# Redesigning a minibinder against a clostridial ImmA/IrrE metallo-endopeptidase

The starting design is a helical, 67-residue minibinder against an ImmA/IrrE family metallo-endopeptidase from Clostridia.

Target sequence: MILLSDIYAAIGKQGAKMFVYPIDFTPAATIEYGGSYAVFFDPSRCINMAAAKHCLAHECGHCATGATHRLSSRWDIISKHEYKANRWAIENFLPYDTLTAAMQTGLTEPWLLADYFDMPQPFIEAAIEHYAVHKEKNFAETT

Starting binder: SFKEKLKDIEKMSDEQARALVEEAKRAAKTGEELDEFIWAILQAIPPGPDPDRAYERANKRLDLLFQ

The two are predicted to dock like this:
């Protein structure tokens, strides 16, 4: 199970402060300020804690990689920043060994893993794809 | 108890919420219980009155930094 408390602590380790601010178009955003980061988060845009954990893990990735952007950033740069942030969040909060250990207990379907880790299925699917494609790792198709 | 503190929260600043998270770390018996406390604390902070202005203010501070 991936814990909200671990994600909250990880944001703090990056030197970032979290502020609860409603943002019309997104549940969260990370802005670089004074050599540090501010994470703006709107819990009312999250359907549940799992969605909040996914969102905050992603913002932690922005803090850790420094892949932040401004409103004037080009779209191709924004896409690269989102990729870097998402990759960091996967590797940090759902390491390959943690994911494969869960699969070896018989949790071989994404929705089973999502329930087990208490994370949204899209996060699990992105993690599986990341390790299969970018790390040249395969998940055993055993029973 | 800490759960009773959470029931009385109607308006809380971000600073008060951060202090409550530190209390929650001491009060929670399990990681799952701590998660429930943190999630409740974050939801108890009232949303700002104008989300577009809050985001614009944050961007303005960043712009002043890079003048």
């Amino acid at each position: 199970m991936i814990l909200l408390s671990d994600i909250y602590a990880a944001i703090g380790k990056q030197g970032a402060k979290m502020f609860v601010y409603p943002i019309d178009f997104t549940p969260a955003a990370t802005i670089e300020y004074g050599g540090s980061y501010a994470v703006f988060f709107d819990p009312s845009r999250c359907i549940n804690m799992a969605a909040a954990k996914h969102c905050l893990a992603h913002e932690c990735g922005h803090c850790a990689t420094g892949a932040t952007h401004r409103l004037s950033s080009r779209w191709d740069i924004i896409s690269k920043h989102e990729y870097k942030a998402n990759r960091w969040a996967i590797e940090n909060f759902l390491p390959y060994d943690t994911l494969t250990a869960a699969m070896q207990t018989g949790l071989t379907e994404p929705w089973l893993l999502a329930d087990y880790f208490d994370m949204p299925q899209p996060f699990i699917e992105a993690a599986i794809e990341h390790y299969a494609v970018h790390k040249e790792k395969n998940f055993a198709e055993t029973t | 108890s800490f759960k009773e503190k959470l029931k009385d929260i109607e308006k809380m600043s971000d600073e008060q919420a951060r202090a409550l998270v530190e209390e929650a770390k001491r009060a929670a018996k399990t990681g799952e219980e701590l998660d429930e406390f943190i999630w409740a604390i974050l939801q108890a902070i009232p949303p700002g009155p104008d989300p577009d202005r809050a985001y614009e203010r944050a961007n303005k501070r960043l712009d002043l930094l890079f003048q």

The binder sits mainly on its third helix. Its Asp35 hydrogen-bonds to the target's Ser5 and the backbone of Leu4 and Ser5, with Leu34 and Ile38 packed alongside. Binder Trp39 and Leu42 lie around target Phe41, and binder Ile45 reaches target Val20.

All structures and binding effects here come from prediction, so they are plausible guesses rather than measurements. Each candidate changes the best binder so far, called the parent sequence.

## Candidate 1

Arginine in place of Lys7, valine in place of Ile45 and alanine in place of Pro47 are together predicted to boost binding. The pose shifts: loop residue 45 moves from target Val20 to Pro43, while binder Tyr55 and Asn59, on helix 4, reach target Asp42 and Val20. Recruiting that helix may outweigh Trp39's lost packing on target Phe41 and Pro43. All three changes are kept.

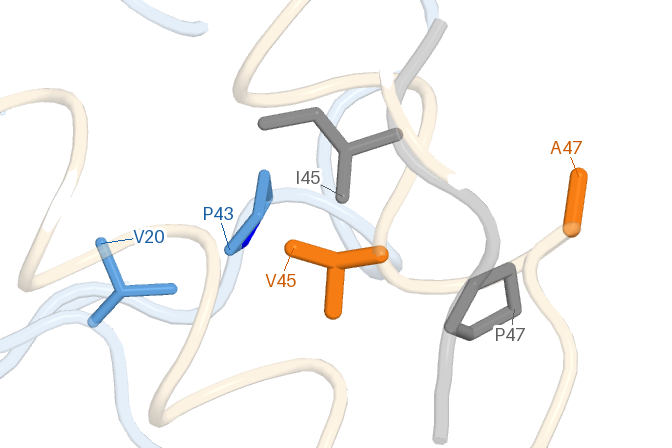
Val45 and Ala47 near target Val20 and Pro43, with old side chains gray, new ones orange and target residues blue. Only one of the repeated predictions is pictured each time, with dashes for its possible hydrogen bonds; the text goes by what most predictions agree on, which may be fewer bonds.

## Candidate 2

Methionine in place of Leu34, with glutamine in place of Asp35, is predicted to impair binding severely. No reliable pose emerges. Both original residues touch target Ser5, and losing aspartate's charged hydrogen-bond acceptor is a plausible cause.

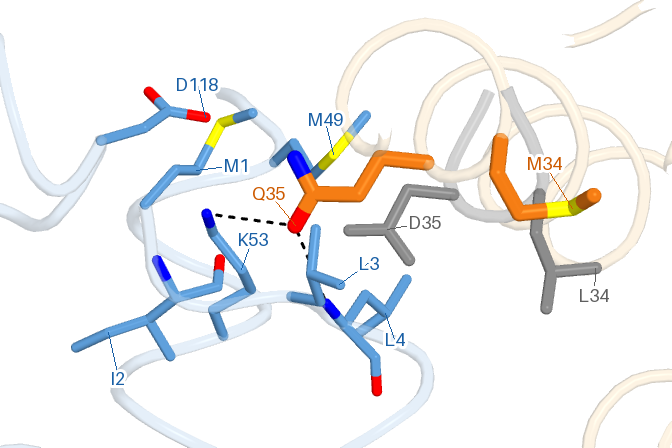
Met34 and Gln35 near target Leu3, Leu4 and Met49.

## Candidate 3

Phenylalanine in place of Leu42 is predicted to improve binding. The ring retains leucine's contacts with target Phe41 and Pro43 and adds Leu4 and Val20, presumably covering this hydrophobic patch more fully. It joins the parent sequence.

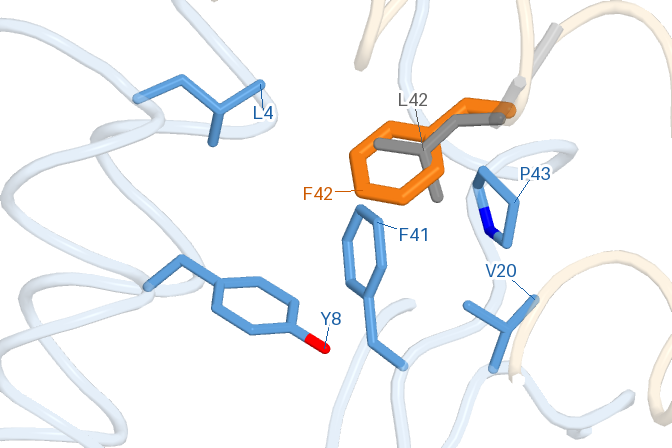
Phe42 among target Leu4, Val20, Phe41 and Pro43.

## Candidate 4

With isoleucine in place of Leu34 and methionine in place of Arg61, the binder is predicted to gain in binding. The contacts don't explain why: residue 34 now only grazes target Ser5, residue 61 stays off the interface, and Phe42 loses target Leu4 and Val20. Both changes carry forward.

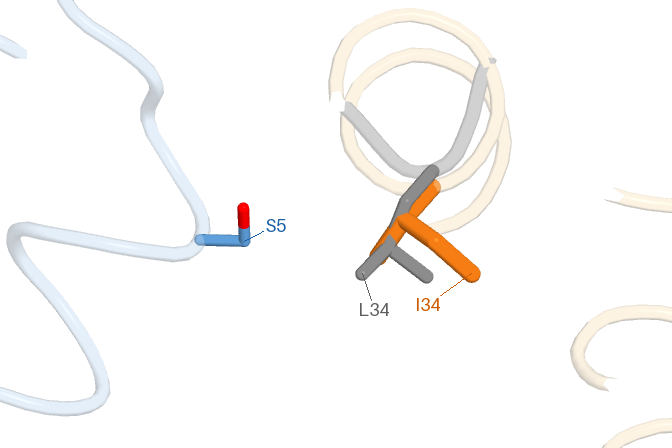
Ile34 beside target Ser5.

## Candidate 5

Asparagine in place of Asp8, lysine in place of Arg53 and alanine in place of Arg57 leave predicted binding essentially unchanged. None of these positions holds a lasting target contact, before or after. The parent sequence stays.

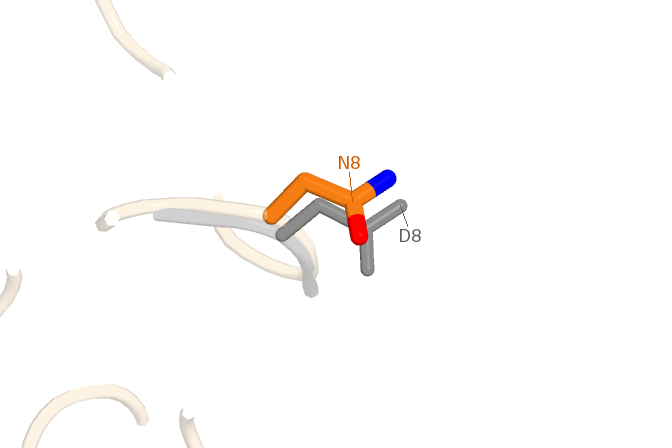
Asn8, with no target residue close enough to draw.

## Candidate 6

Isoleucine in place of Gly31 is predicted to diminish binding. Glycine, on helix 3, just brushes target Leu3 and Ser5, whereas isoleucine packs against Leu3. Despite that added contact, a bulky side chain may crowd this close approach, and it is dropped.

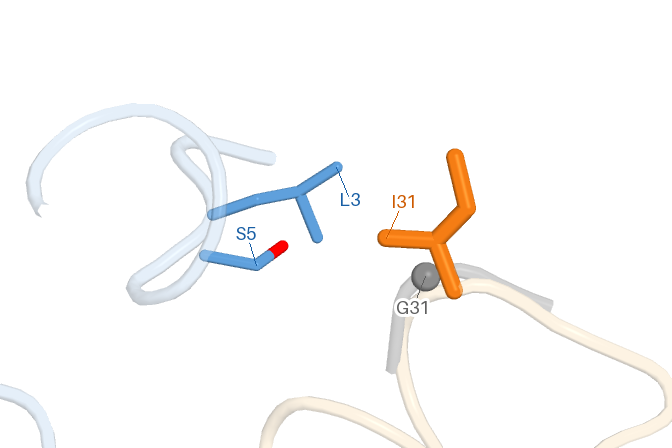
Ile31 beside target Leu3 and Ser5.

## Candidate 7

Combining asparagine in place of Gly31, lysine in place of Glu32 and tyrosine in place of Phe66 is predicted to impair binding. Asn31 presses on target Leu3, residue 32 loses Leu3 but keeps Met1, and residue 66 loses Ser5 but keeps Tyr8. Crowding at 31 would fit candidate 6, though it isn't isolated here.

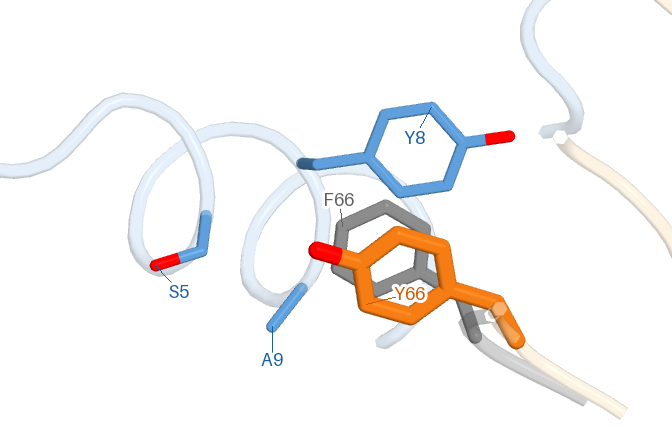
Tyr66 near target Ser5, Tyr8 and Ala9.

## Candidate 8

Methionine in place of Asp35, isoleucine in place of Tyr55 and tyrosine in place of Asn59 are predicted to diminish binding sharply. The complex can't be modelled with confidence. Methionine cannot reproduce aspartate's hydrogen bonds, and the other changes disturb helix 4's footing, where Tyr55 covers target Val20 through Pro22 and Asn59 bonds to Val20's backbone.

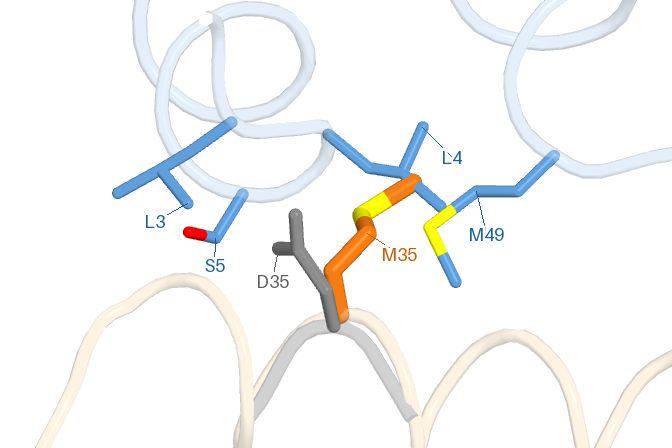
Met35, overlaid on the earlier pose, near target Leu3, Leu4, Ser5 and Met49.

## Candidate 9

Glutamate in place of Asp35, glutamine in place of Ile38 and phenylalanine in place of Tyr55 are predicted to impair binding greatly. Glu35 keeps the backbone bond to target Leu4 but no longer bonds to Ser5, whose backbone pairs with Gln38 instead. Phe55 packs as tyrosine does. Charge alone seems insufficient at 35, although a polar Gln38 against target Leu4 may also cost something.

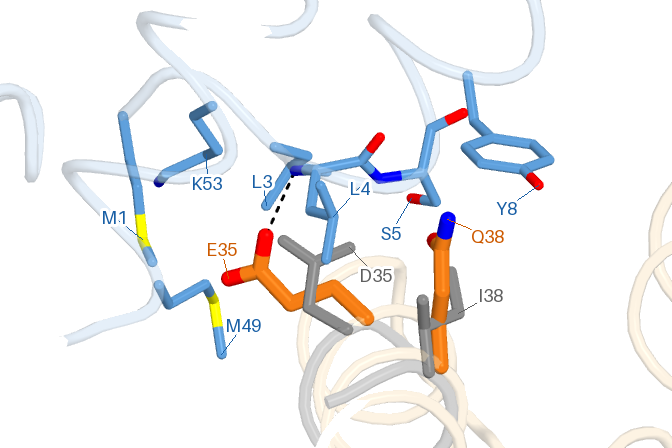
Glu35 and Gln38 near target Leu4, Ser5 and Tyr8.

## Candidate 10

Predicted binding holds steady with serine in place of Gly31, valine in place of Ile34 and leucine in place of Phe42. Little Ser31 rests on target Leu3, and Val34 still skims Ser5. Leu42 trades target Tyr8 for Val20 while keeping Phe41 and Pro43, so in this combination the ring is dispensable. None is adopted.

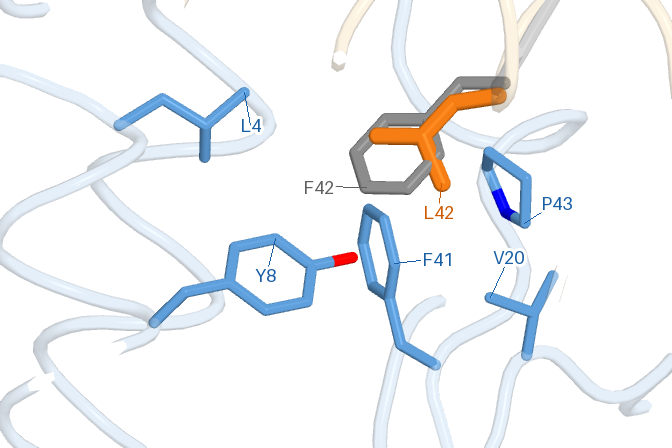
Leu42 among target Tyr8, Val20, Phe41 and Pro43.

## Candidate 11

Valine in place of Ile38, tyrosine in place of Phe42 and histidine in place of Tyr55 make no real difference to predicted binding. The shorter Val38 keeps target Leu4 but loses Ser5, Tyr42 adds a hydrogen bond to target Tyr8, and His55 covers the same stretch as tyrosine. Gains and losses may cancel, and the parent sequence stands.

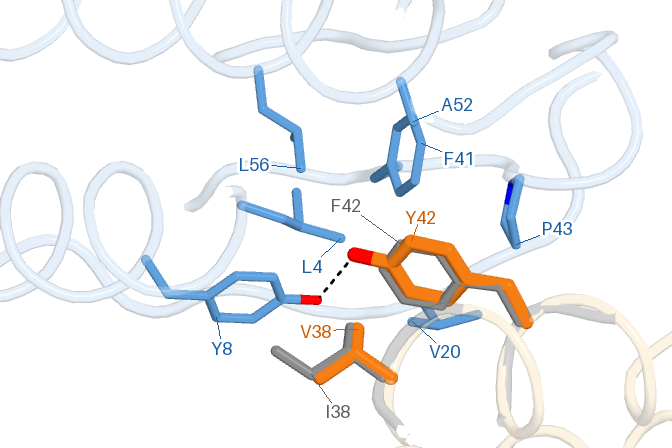
Val38 and Tyr42 near target Leu4, Tyr8, Phe41 and Pro43.

## Candidate 12

Valine in place of Asp35, methionine in place of Phe42 and tryptophan in place of Phe66 are predicted to diminish binding drastically. No dependable pose results. Valine's side chain cannot hydrogen-bond to target Leu4 or Ser5, though replacing both phenylalanines, which pack on target Tyr8, could contribute.

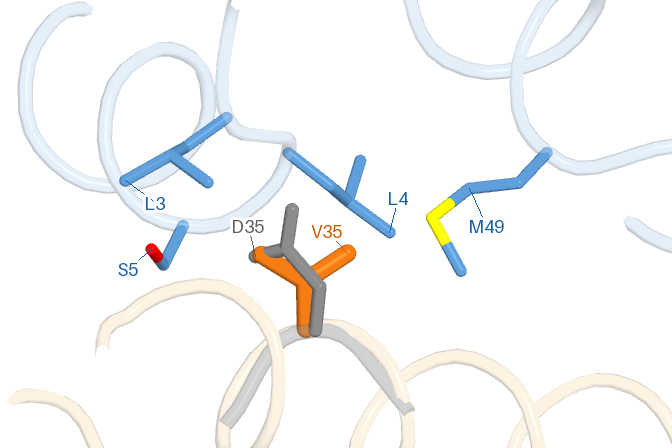
Val35, overlaid on the earlier pose, near target Leu4, Ser5 and Met49.

## Candidate 13

Lysine in place of Pro51, proline in place of Asp52 and alanine in place of Arg57 are predicted to boost binding. None steadily touches the target, but binder Pro49 now meets target Pro22 and Phe42 regains Leu4, while Pro46 leaves Ser44. Proline often suits a helix's first turn, so it may settle the loop leading into helix 4. All three enter the parent sequence.

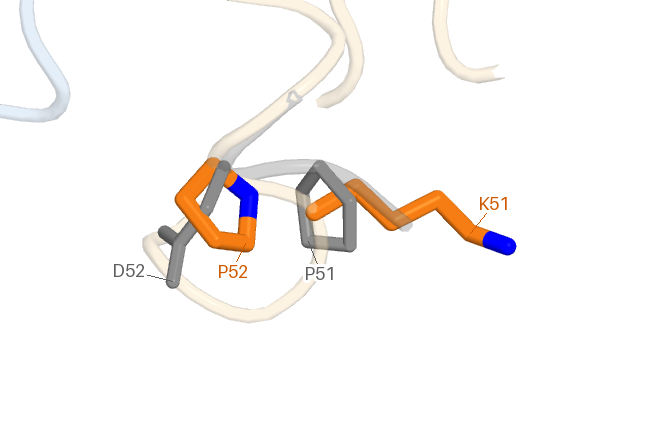
Lys51 and Pro52, with no target residue close enough to draw.

## Candidate 14

With lysine in place of Glu32, glutamine in place of Leu62 and tyrosine in place of Phe66, predicted binding stays about level. Leu62 simply packs on target Tyr8, whereas Gln62 also hydrogen-bonds to it and to Met18's backbone. Binder Asp35 loses a bond to Ser5, however, and Ile38 pulls away from the target, perhaps offsetting the gain. The changes are set aside.

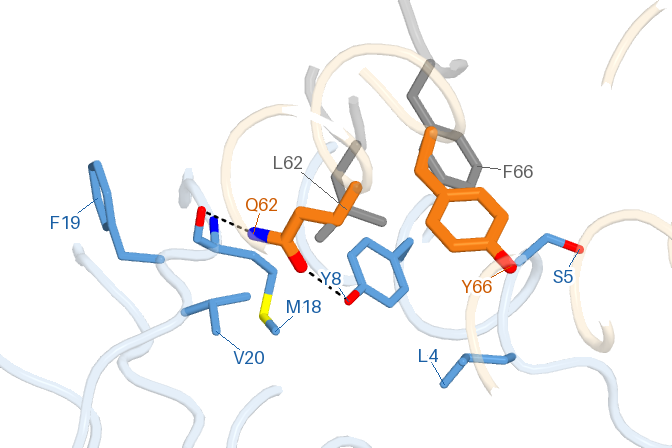
Gln62 and Tyr66 near target Ser5, Tyr8, Met18 and Val20.

## Candidate 15

Valine in place of Asp35, glycine in place of Ala47 and valine in place of Pro49 are predicted to impair binding heavily. The binder's placement becomes uncertain. Besides removing aspartate's hydrogen bonds, these changes probably loosen the loop that sets Pro49 against target Pro22.

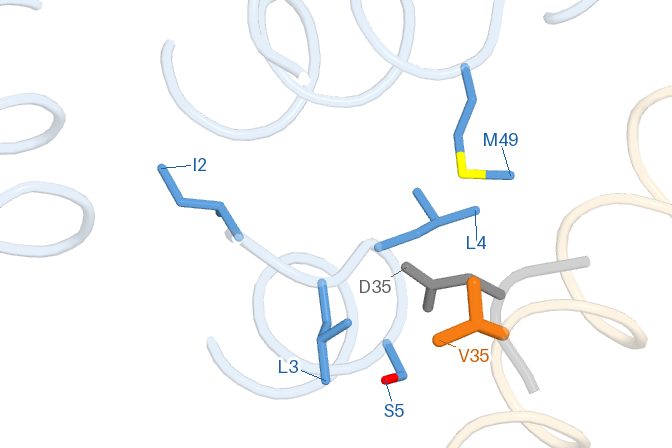
Val35 near target Leu3, Leu4, Ser5 and Met49.

## Candidate 16

Phenylalanine in place of Asp35, with serine in place of Asn59, is predicted to diminish binding steeply. There is no trustworthy pose to inspect. Both original residues hydrogen-bond to target backbone, which a phenyl ring cannot do and serine may be too short to manage.

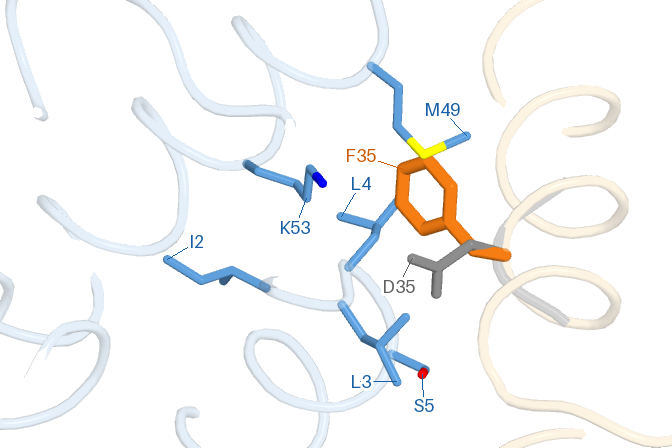
Phe35, overlaid on the earlier pose, near target Leu4, Ser5 and Met49.

## Candidate 17

Tyrosine in place of Asn59 and asparagine in place of Phe66 are predicted to impair binding. Tyr59 gains a hydrogen bond to target Lys17 but gives up the one to Val20's backbone, while Asn66 keeps Tyr8 and loses Ser5. Either the missing backbone bond or the reduced hydrophobic cover could be responsible.

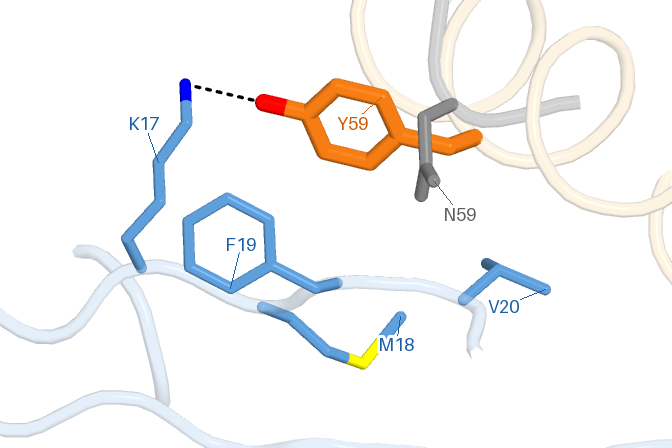
Tyr59 along target Lys17, Met18, Phe19 and Val20.

## Candidate 18

Glutamate in place of Asp63 has little predicted effect on binding. Aspartate's salt bridge with target Lys17 fades to a glancing contact, suggesting that this pairing contributes little. The parent sequence is retained.

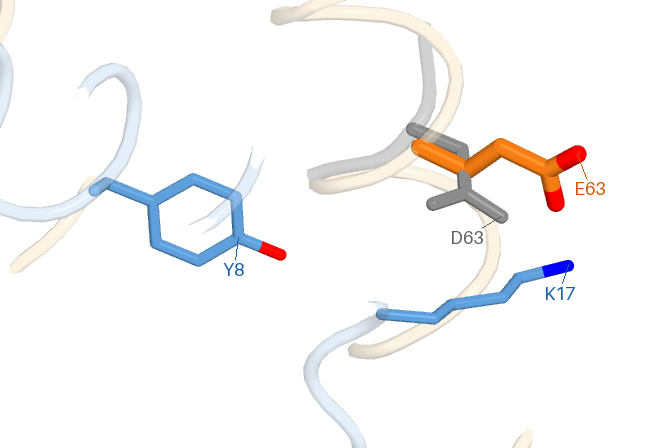
Glu63 near target Tyr8 and Lys17.

## What this target wants

The best design is candidate 13, which also carries the changes from candidates 1, 3 and 4. It has a confidently modelled interface and is predicted to bind far better than the start.

Final binder: SFKEKLRDIEKMSDEQARALVEEAKRAAKTGEEIDEFIWAIFQAVPAGPDKPRAYEAANKMLDLLFQ

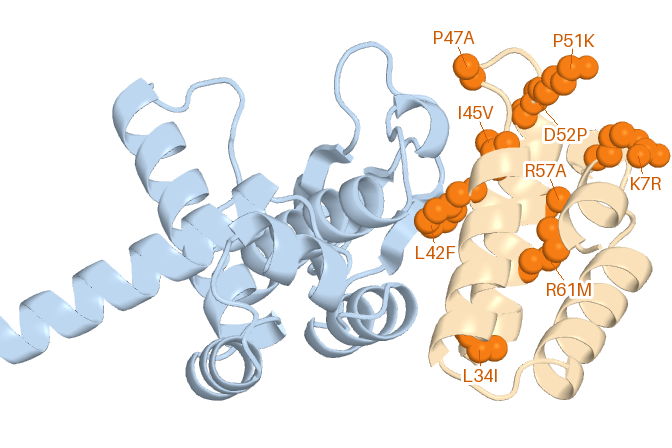
The final complex, with the target pale blue, the binder pale orange and side chains that differ from the start as orange spheres.

Above all, the predictions favor aspartate at binder position 35, whose short carboxylate appears to cap the target helix beginning at Leu4 and Ser5. Every candidate replacing it fares far worse, even with glutamate, although none changes it alone.

Around it, they favor hydrophobic packing: isoleucine or valine at 38 against target Leu4, phenylalanine or a similar side chain at 42 against Phe41 and Pro43, and Trp39, never varied, beside Met49. On helix 4 they favor a ring at 55 over target Val20 through Pro22, asparagine at 59 for Val20's backbone, and an aromatic residue at 66 by Tyr8. Loop changes nearby also feature in improved designs.

They argue against anything larger than serine at 31, and against trading backbone hydrogen bonds for extra contact elsewhere.